# Case study: a nanobody on the helical face of a DUF2383 domain protein

## The target and its site

The target is a DUF2383 domain-containing protein from the bacterium Emticicia, and the sequence shown may be only one domain of it. The binder is a nanobody, a single antibody domain that meets its target mainly through three loops, CDR1, CDR2 and CDR3. Numbering simply counts along each chain as shown, not by an antibody scheme.

Target sequence: MQNNSKDILRELVSIFKINLSRARVYEKLLGMTANHDLNSHFQEQLNDSNRMVKELELIFNEAIEDSEKKVLFEDLQLSQPQFYFGMAQNSDNIPTIVISCKFGDEYLKGKYQKAMQFFDFRYFPKLKNIMNKYVSNIHHMMQVLEITFSDNKLLPS

Starting nanobody: EVQLQASGGGLVQPGGSLRLSCAASGIEINYFRWSWYRQAPGKQREVVATITINGVTRYQDSVEGRFTISRDMAKNTVYLQMNSLKPEDTAVYFCNAFNVFNKGADYWGQGTQVTVSS

Backbone model:
């Protein structure tokens, strides 16, 4: 029943904040390893987060008045994926960073999938296409990380 | 098919009131920023009132305090309540829906004439 545009904007702000945190972590990972194939994947993830941030800023500039921004953006309770990306940002241990990214990215993938089920994308088809692509790219990155770190107690199967 | 049907105009004396309606079909009004524009003879079309998807309103200085933009989600209709009307408010009034999520979708209603004359 609910066509609540405020819930849509709140969800988009959540995705925006997650991708800001996520971008910092993948940018950090680029500086920490010499593995060229792995860095190519990290660069793709960084580019995806930066593009999502840019696309959402365009929507916010049109959808949100300056007087509304404080209410929408200053909910300071961190979401689960922001927390995991914060843990990753605060670590110098690559396996710890990778595990934290996997948890954050699994949650972010779920948020994109839920948004694609809940939102009426007749009104923003570009964002649906971007979310579909990024769910696929996150899934692929998780497979790459699993292969690369399979014997390091990253996660039980 | 998207249609915006503006209505409620007419002839009124100075100090009078009118309520304009913009009934929407083919879209759900909560996904759009809504504006009322007006165009007087020999002048350019100008924005009079705007309501955001979150319900925040803005008004042209000349109408603030006299005009109120509002939405009725159940009727899928946007309104402009015009009070204390003045001769300078005489114009054709148009409603506009702007898709803030996809800048390529902008819809206009046909105008409704408002004439304020003694």
């Amino acid at each position: 029943m609910q066509n609540n545009s405020k819930d849509i904007l709140r969800e988009l702000v959540s995705i925006f904040k997650i991708n800001l945190s996520r971008a910092r972590v993948y940018e950090k990972l680029l500086g920490m390893t010499a593995n060229h194939d792995l860095n190519s994947h990290f660069q793709e993830q960084l580019n995806d987060s930066n593009r999502m941030v840019k696309e959402l800023e365009l929507i916010f500039n049109e959808a949100i008045e300056d007087s509304e921004k404080k209410v929408l953006f200053e909910d300071l309770q961190l979401s689960q994926p922001q927390f995991y990306f914060g843990m990753a940002q605060n670590s110098d241990n690559i396996p710890t960073i990778v595990i934290s990214c996997k948890f954050g990215d699994e949650y972010l993938k779920g948020k994109y999938q839920k948004a694609m089920q809940f939102f009426d994308f007749r009104y923003f088809p570009k964002l649906k296409n971007i979310m579909n692509k990024y769910v696929s790219n996150i899934h692929h990155m998780m497979q790459v990380l699993e292969i690369t770190f399979s014997d390091n107690k990253l996660l039980p199967s | 098919e998207v249609q915006l049907q503006a209505s409620g105009g007419g002839l009124v004396q100075p100090g009078g009131s009118l309520r304009l309606s913009c009934a929407a079909s083919g879209i759900e009004i909560n996904y759009f920023r809504w504006s009322w524009y007006r165009q007087a003879p020999g002048k350019q079309r100008e924005v009079v009132a705007t309501i955001t998807i979150n319900g925040v309103t803005r008004y042209q200085d000349s109408v603030e305090g006299r005009f109120t933009i509002s939405r009725d989600m159940a009727k899928n209709t946007v309104y402009l309540q015009m009070n204390s009307l003045k001769p300078e408010d005489t114009a054709v009034y148009f409603c506009n829906a702007f898709n803030v999520f996809n800048k390529g979708a902008d819809y206009w209603g046909q105008g409704t004439q408002v004439t304020v004359s003694s």

The site is mostly helical. Its greasy part includes the target's I8, L9, L12, I59 and A63, with the aromatic Y123 and F124 alongside. Acidic residues surround it: E62, E65, E68 and D120. The loop residue N3 and the helix residue S5 offer polar partners.

In the starting design, F101 of CDR3 sat among I8, L12, I59 and F124. From CDR1, R33 paired with E62, while I27, Y31 and F32 lay against Y123. From CDR2, R58 paired with E65, and N54 met K6 and E68.

Every structure and every effect on binding described here was computed by a model, not measured, and whether any of these designs really binds is unknown. Each round is compared with the reference, the best design up to that point.

## CDR1 and CDR3 across the helices

The first round combined F32T + I53S + F98L + F101W. The modelled interaction became far weaker, and the starting design remained the reference. Before the changes, F32 touched Y123, I53 touched S5 and L9, F98 lay on E62, and F101 filled the greasy center. The model could not place the variant reliably, so there are no new contacts to compare. Three of the four changes shrank a greasy side chain, which may have cost contact area, but the round cannot separate them.

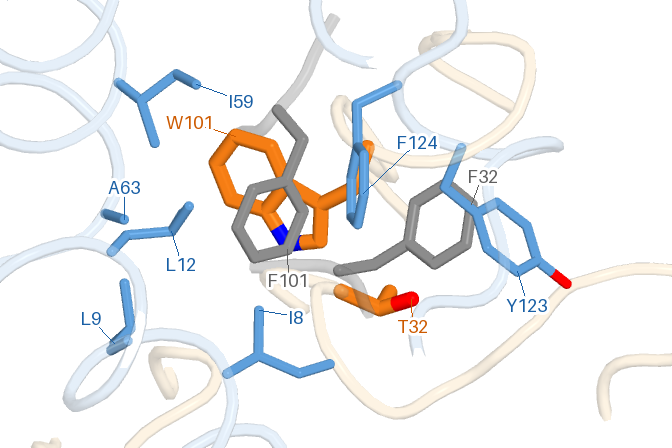
Close-up of F101W and F32T near the target's I8, L9, L12, I59, A63, Y123 and F124, with the old side chains gray, the new ones orange and the target's residues blue. These views use one predicted model apiece and draw its polar contacts as dashes; the description keeps to bonds found in a majority of the models.

The next round paired F32L + R33Q, both in CDR1. It was expected to reduce affinity greatly, so the reference stood. F32 had rested on Y123; R33 had held E62 by a salt bridge and also hydrogen-bonded to its backbone. Glutamine has no charge to offer E62, a likely part of the loss, though the variant had no dependable pose and the leucine may share the blame.

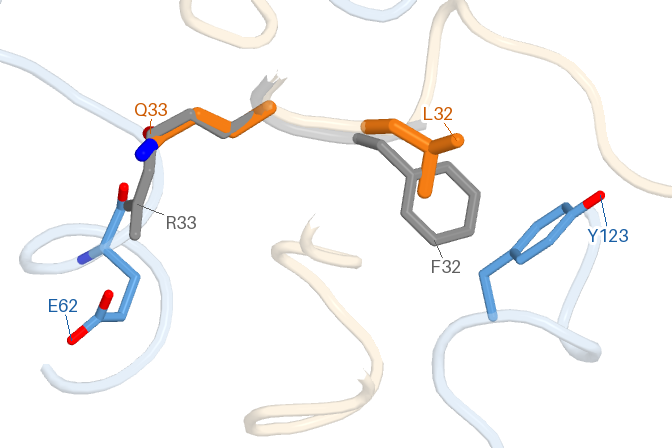
Close-up of R33Q and F32L beside the target's E62 and Y123.

A single change followed in CDR3, V100->I. Small as it looks, it made the predicted binding far weaker, and it was not kept. V100 touched E62 and A63 in the reference. Isoleucine is only slightly larger and just as greasy, so a tight fit is one possible reason, but with no trustworthy pose the contacts cannot confirm it.

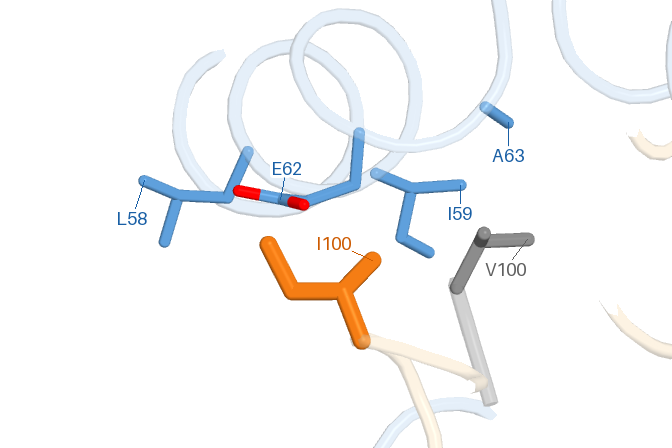
Close-up of V100I near the target's L58, I59, E62 and A63.

## The CDR1 edge near N3 and S5

At the edge of CDR1, N30->A was tried alone. The predicted affinity hardly moved, and the reference was unchanged. The side chain of N30 had hydrogen-bonded to the backbone of N3; A30 kept only a faint contact with S5. That hydrogen bond therefore seems to have contributed little in the model.

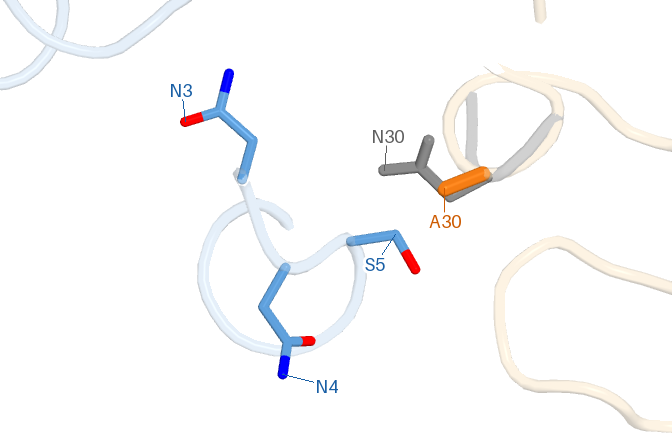
Close-up of N30A near the target's N3, N4 and S5.

The following round spread over all three loops: Y31F + F32L + N54S + F98E. The modelled interaction weakened greatly, leaving the reference in place. Y31 had touched I8, D120, Y123 and F124; F32 had touched Y123; N54 had hydrogen-bonded to E68; and F98 had covered E62. No reliable new arrangement emerged. F98E would put a negative charge beside the negative E62, a plausible source of repulsion, but the four effects cannot be told apart.

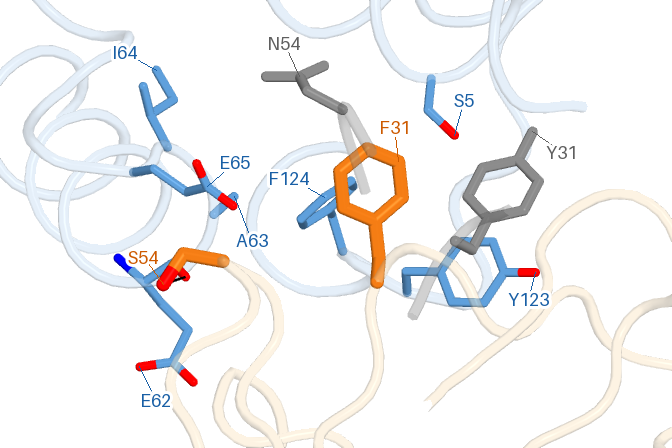
Close-up of Y31F and N54S near the target's S5, E62, A63, I64, E65, Y123 and F124.

Y31->W was then tested by itself. It came out about level with the reference, which was retained. Tyrosine's contact with D120 disappeared, while tryptophan reached N4 and S5 and kept I8, Y123 and F124. Nearby, N30 gained a backbone hydrogen bond to S5 as I53 lost one, and F101 let go of I8. Both side chains are large and aromatic, which probably explains why the exchange was so even.

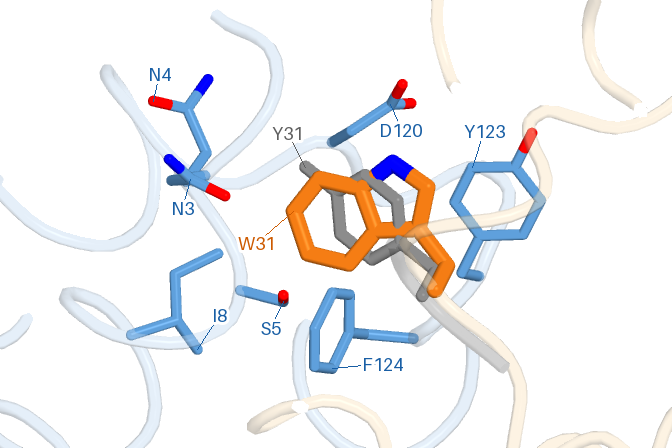
Close-up of Y31W near the target's N3, N4, S5, I8, D120, Y123 and F124.

## CDR2 beside K6 and E68

In CDR2, N54->L was made alone. The modelled interaction got stronger, and this variant became the new reference. N54 had touched K6 and E68 and hydrogen-bonded to E68. L54 gave up that bond but kept both neighbors and added L9 and I64. Greasy contact with those two residues probably outweighed the lost polar one. The backbone hydrogen bond to S5 passed from I53 to N30, and Y31 moved off D120.

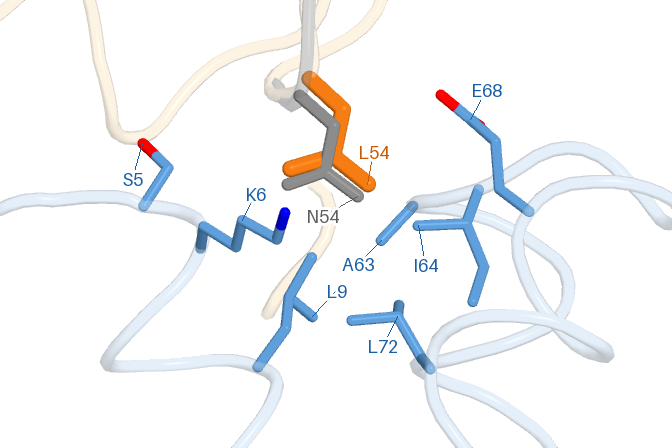
Close-up of N54L near the target's S5, K6, L9, A63, I64, E68 and L72.

Working from that design, a round joined I29W + L54A + R58Y + F98W. Affinity was predicted to fall sharply, and the N54->L design stayed the reference. I29 had made no lasting contact with the target, but L54 covered K6, L9, I64 and E68, R58 formed a salt bridge with E65, and F98 lay on E62. Alanine is too small to replace leucine's contacts, and tyrosine cannot replace arginine's charge. Either could matter, yet without a dependable pose neither can be singled out.

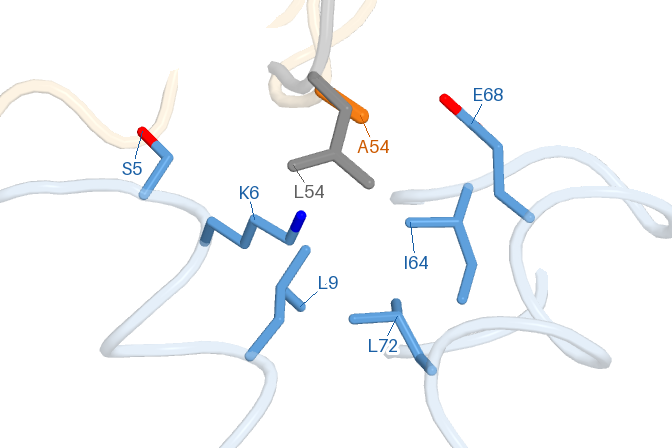
Close-up of L54A near the target's S5, K6, L9, I64, E68 and L72.

## The greasy center and Y123

The next pair was Y31F + F101L. The modelled interaction was far weaker, so nothing was carried forward. F101 was by now in contact with I8, L9, L12, I59 and F124, and Y31 with I8, Y123 and F124. Leucine lacks the flat aromatic ring of phenylalanine, which may have left the center poorly filled. The loss of tyrosine's hydroxyl came in the same round, and the model gave no reliable pose.

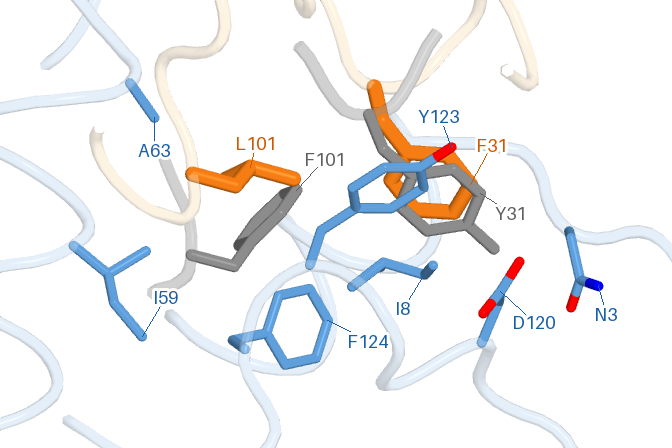
Close-up of Y31F and F101L near the target's N3, I8, I59, A63, D120, Y123 and F124.

N99->V, a lone change in CDR3, came next. It was expected to reduce affinity by a large margin and was dropped. The side chain of N99 had hydrogen-bonded to the backbone of Y123. Valine's side chain cannot form such a bond, and this is the likeliest reason, although the variant's own contacts could not be read.

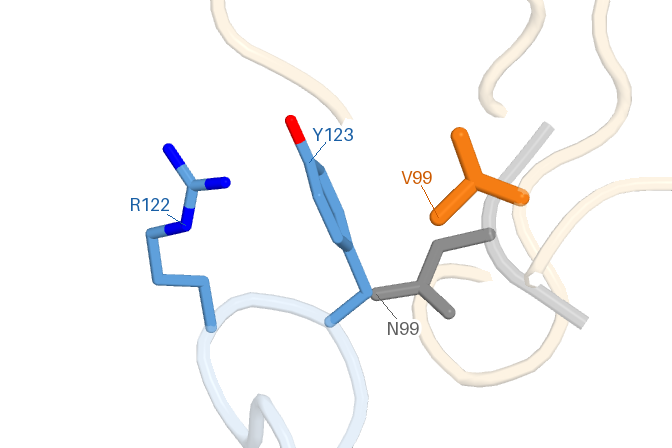
Close-up of N99V near the target's R122 and Y123.

Another round combined Y31F + I53W. Predicted binding again dropped steeply, and the reference held. I53 had nestled against S5, L9 and A63, while Y31 had touched I8, Y123 and F124. Tryptophan is much bulkier than isoleucine and may not fit there, but the pose was unreliable and Y31F was changed alongside it.

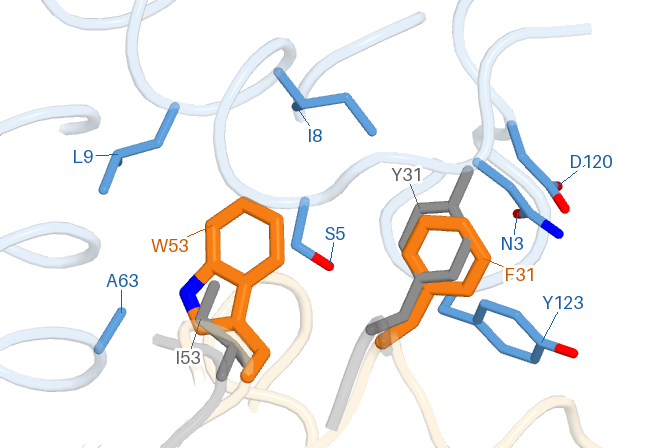
Close-up of Y31F and I53W near the target's N3, S5, I8, L9, A63, D120 and Y123.

## Around E62 and A63

R33->H tested the E62 contact on its own. The modelled interaction became weaker, though the binding pose survived, and R33 was kept. H33 still hydrogen-bonded to the backbone of E62 and touched A63, but the salt bridge was gone, and L54 lost I64. Histidine is mostly uncharged at neutral pH, so the missing charge pairing is the probable cause.

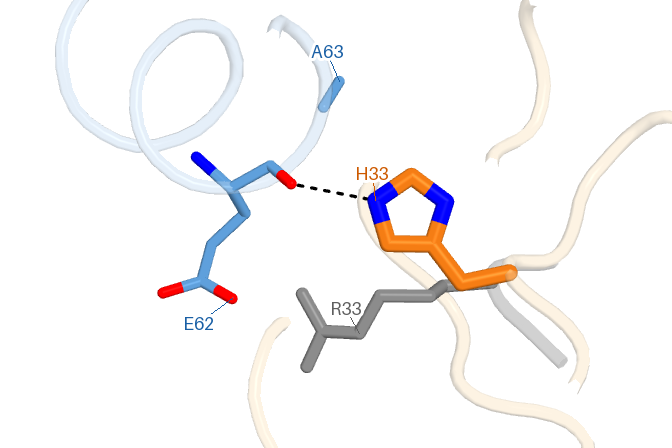
Close-up of R33H near the target's E62 and A63.

In CDR3, the next round made F98S + V100M. The result was a far weaker predicted interaction, and the reference did not change. F98 had lain on E62, and V100 on E62 and A63. Serine offers much less surface than phenylalanine, while methionine is longer than valine; either may have disturbed the fit, and no dependable pose shows which.

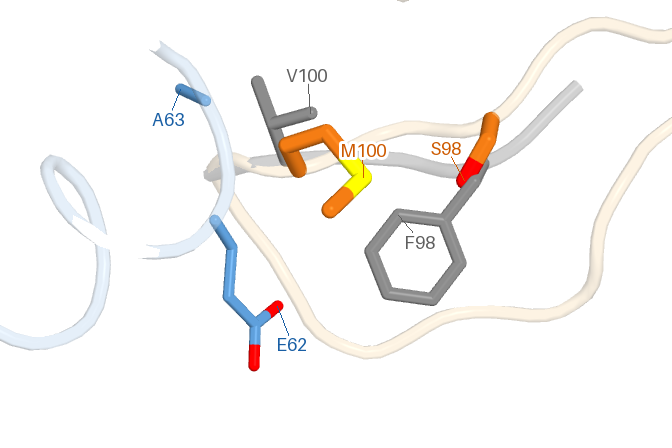
Close-up of V100M and F98S near the target's E62 and A63.

## CDR2 over L9

I53F + L54Y then placed two aromatic rings side by side in CDR2. The model expected a large loss of affinity, so both original residues stayed. I53 had met S5, L9 and A63; L54 had met K6, L9, I64 and E68. Two larger, flat side chains may be too much for this stretch, but the model could not settle the variant, and the two changes were not separated.

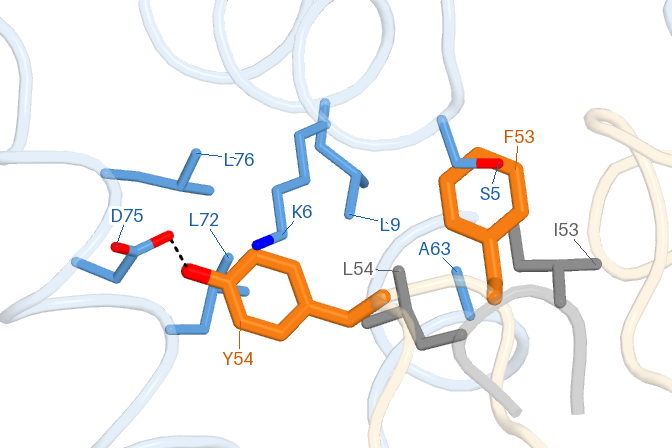
Close-up of L54Y and I53F near the target's S5, K6, L9, A63, L72, D75 and L76.

## The center and its surroundings

The following round changed four positions: N30E + T52N + I53V + F101W. The modelled interaction became far stronger, and the combination was adopted as the reference. W101 kept all of F101's contacts and added S5 and Y123, as might be expected of a larger aromatic side chain. N52 hydrogen-bonded to E68, where T52 had made only loose contacts. V53 kept S5 and A63, left L9 and gained a backbone hydrogen bond to N3. E30 lost the side-chain bond to N3 but kept the backbone one to S5. Elsewhere, E28 formed a salt bridge with R122, and Y31 left I8. The gain belongs to the set, since no variant isolates any member.

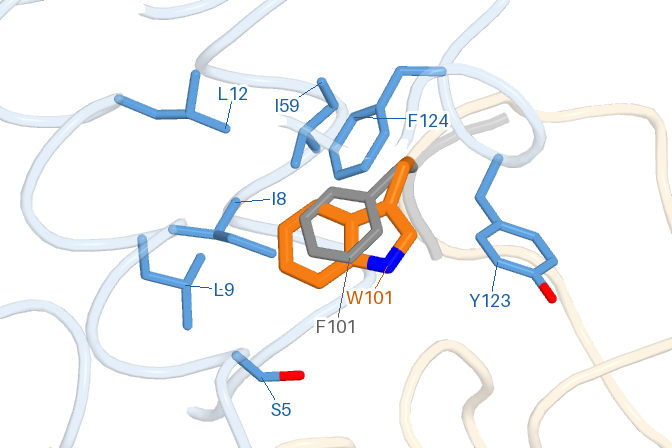
Close-up of F101W near the target's S5, I8, L9, L12, I59, Y123 and F124.

From there, E30Q + Y31I + L54N + W101Y was tried. Predicted binding collapsed, and the previous combination remained the reference. W101 had spanned the greasy center, L54 had covered K6, L9, I64 and E68, Y31 had touched Y123 and F124, and E30 had held S5 through its backbone. Greasy or aromatic surface was reduced at three of these positions, a reasonable suspect, though the pose was unreliable and the shares are unknown.

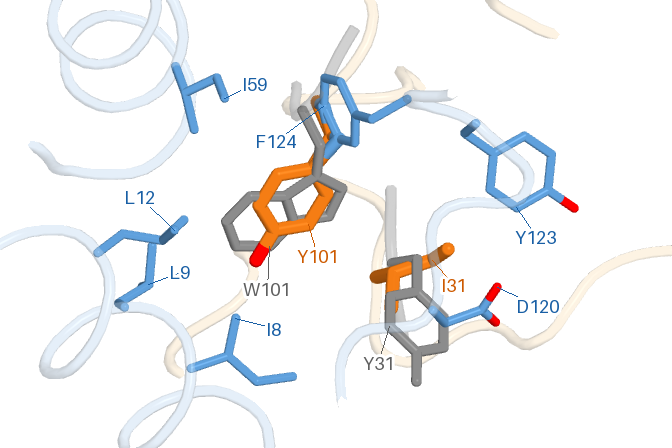
Close-up of W101Y and Y31I near the target's I8, L9, L12, I59, D120, Y123 and F124.

## The rim at E68 and E62

V56S + K103I changed one residue in CDR2 and one in CDR3. The pair was expected to enhance affinity, and it was carried forward. S56 replaced V56's contact with E68 by a hydrogen bond, matching a polar side chain to an acidic one. K103 had paired with E62 in the starting design but no longer had a lasting contact in the reference; I103 settled against E62. Y31 also regained I8. The two changes share the credit.

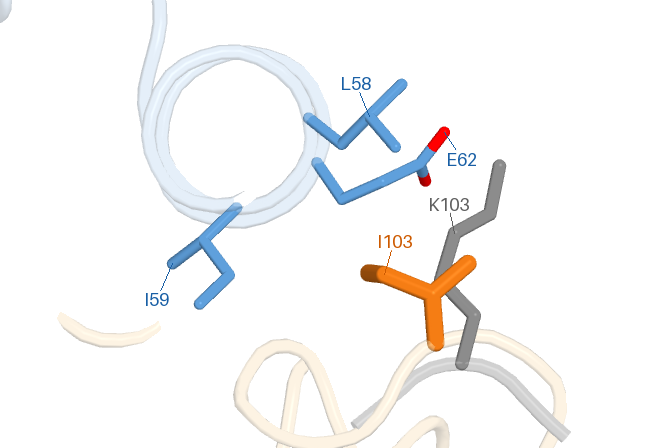
Close-up of K103I near the target's L58, I59 and E62.

R33K + F98R brought a second positive charge to E62. The predicted affinity was essentially unchanged, so the reference was left alone. K33 reproduced both of R33's interactions, the salt bridge and the hydrogen bond to the backbone. R98 stayed in contact with E62 and added a salt bridge of its own. One acidic residue may have little more to give once it is already paired.

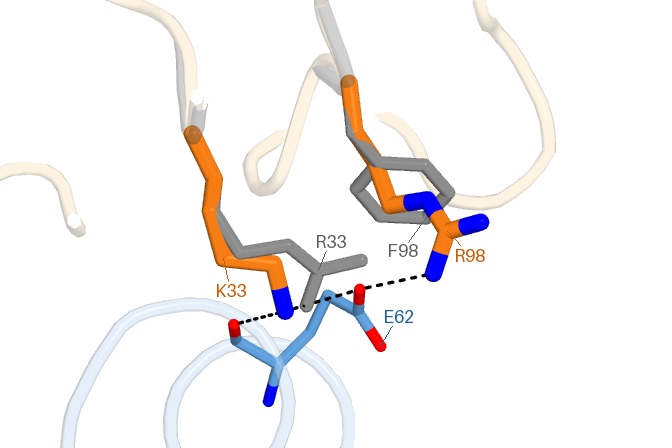
Close-up of R33K and F98R near the target's E62.

## The final design

The best design overall was therefore the one carrying V56S + K103I on top of the earlier accepted changes. Relative to the start it has N30E, T52N, I53V, N54L, V56S, F101W and K103I, and its modelled interaction is far stronger. The salt bridge between E28 and R122 is not among its final contacts, so it should not be counted on.

Final nanobody: EVQLQASGGGLVQPGGSLRLSCAASGIEIEYFRWSWYRQAPGKQREVVATINVLGSTRYQDSVEGRFTISRDMAKNTVYLQMNSLKPEDTAVYFCNAFNVWNIGADYWGQGTQVTVSS

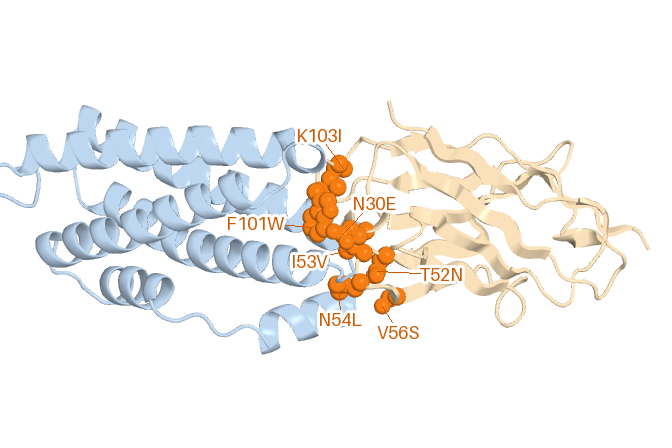
The whole final complex, with the target pale blue, the binder pale orange and the side chains that differ from the start shown as orange spheres.

## What this target wants from a binder

The predictions favor a large aromatic side chain at position 101, set among the target's I8, L9, L12, I59 and F124. Tryptophan was part of the largest gain, but it also appeared in a failed combination, so it depends on its surroundings. Leucine and tyrosine there appeared only in failed combinations.

Beside it, position 54 favors leucine, whose benefit was seen in isolation. It reaches L9 and I64; alanine, serine, tyrosine and a return to asparagine all came in losing groups. Position 53 seems to suit a compact, branched greasy residue, isoleucine or valine, rather than serine or a bulky ring.

At E62, position 33 wants a positive charge: histidine alone was worse, and lysine was tolerated alongside F98R. Position 98 accepted phenylalanine or, in that same pair, arginine; a negative charge there looks unwise. V100 and N99 are best left alone, since V100I and N99V each caused a large predicted loss unaided.

Against Y123, the predictions favor keeping F32 and an aromatic residue at 31. Tyrosine and tryptophan were equivalent there, while phenylalanine was seen only in failed groups, so its own effect is unclear. Near E68, polar side chains at 52 and 56 accompanied gains, and R58 is worth keeping for its pairing with E65. Position 30 looks permissive, as alanine changed little.

The broad lesson is to fill the greasy center, answer the acidic rim with positive or hydrogen-bonding groups, and avoid shrinking several contacts at once.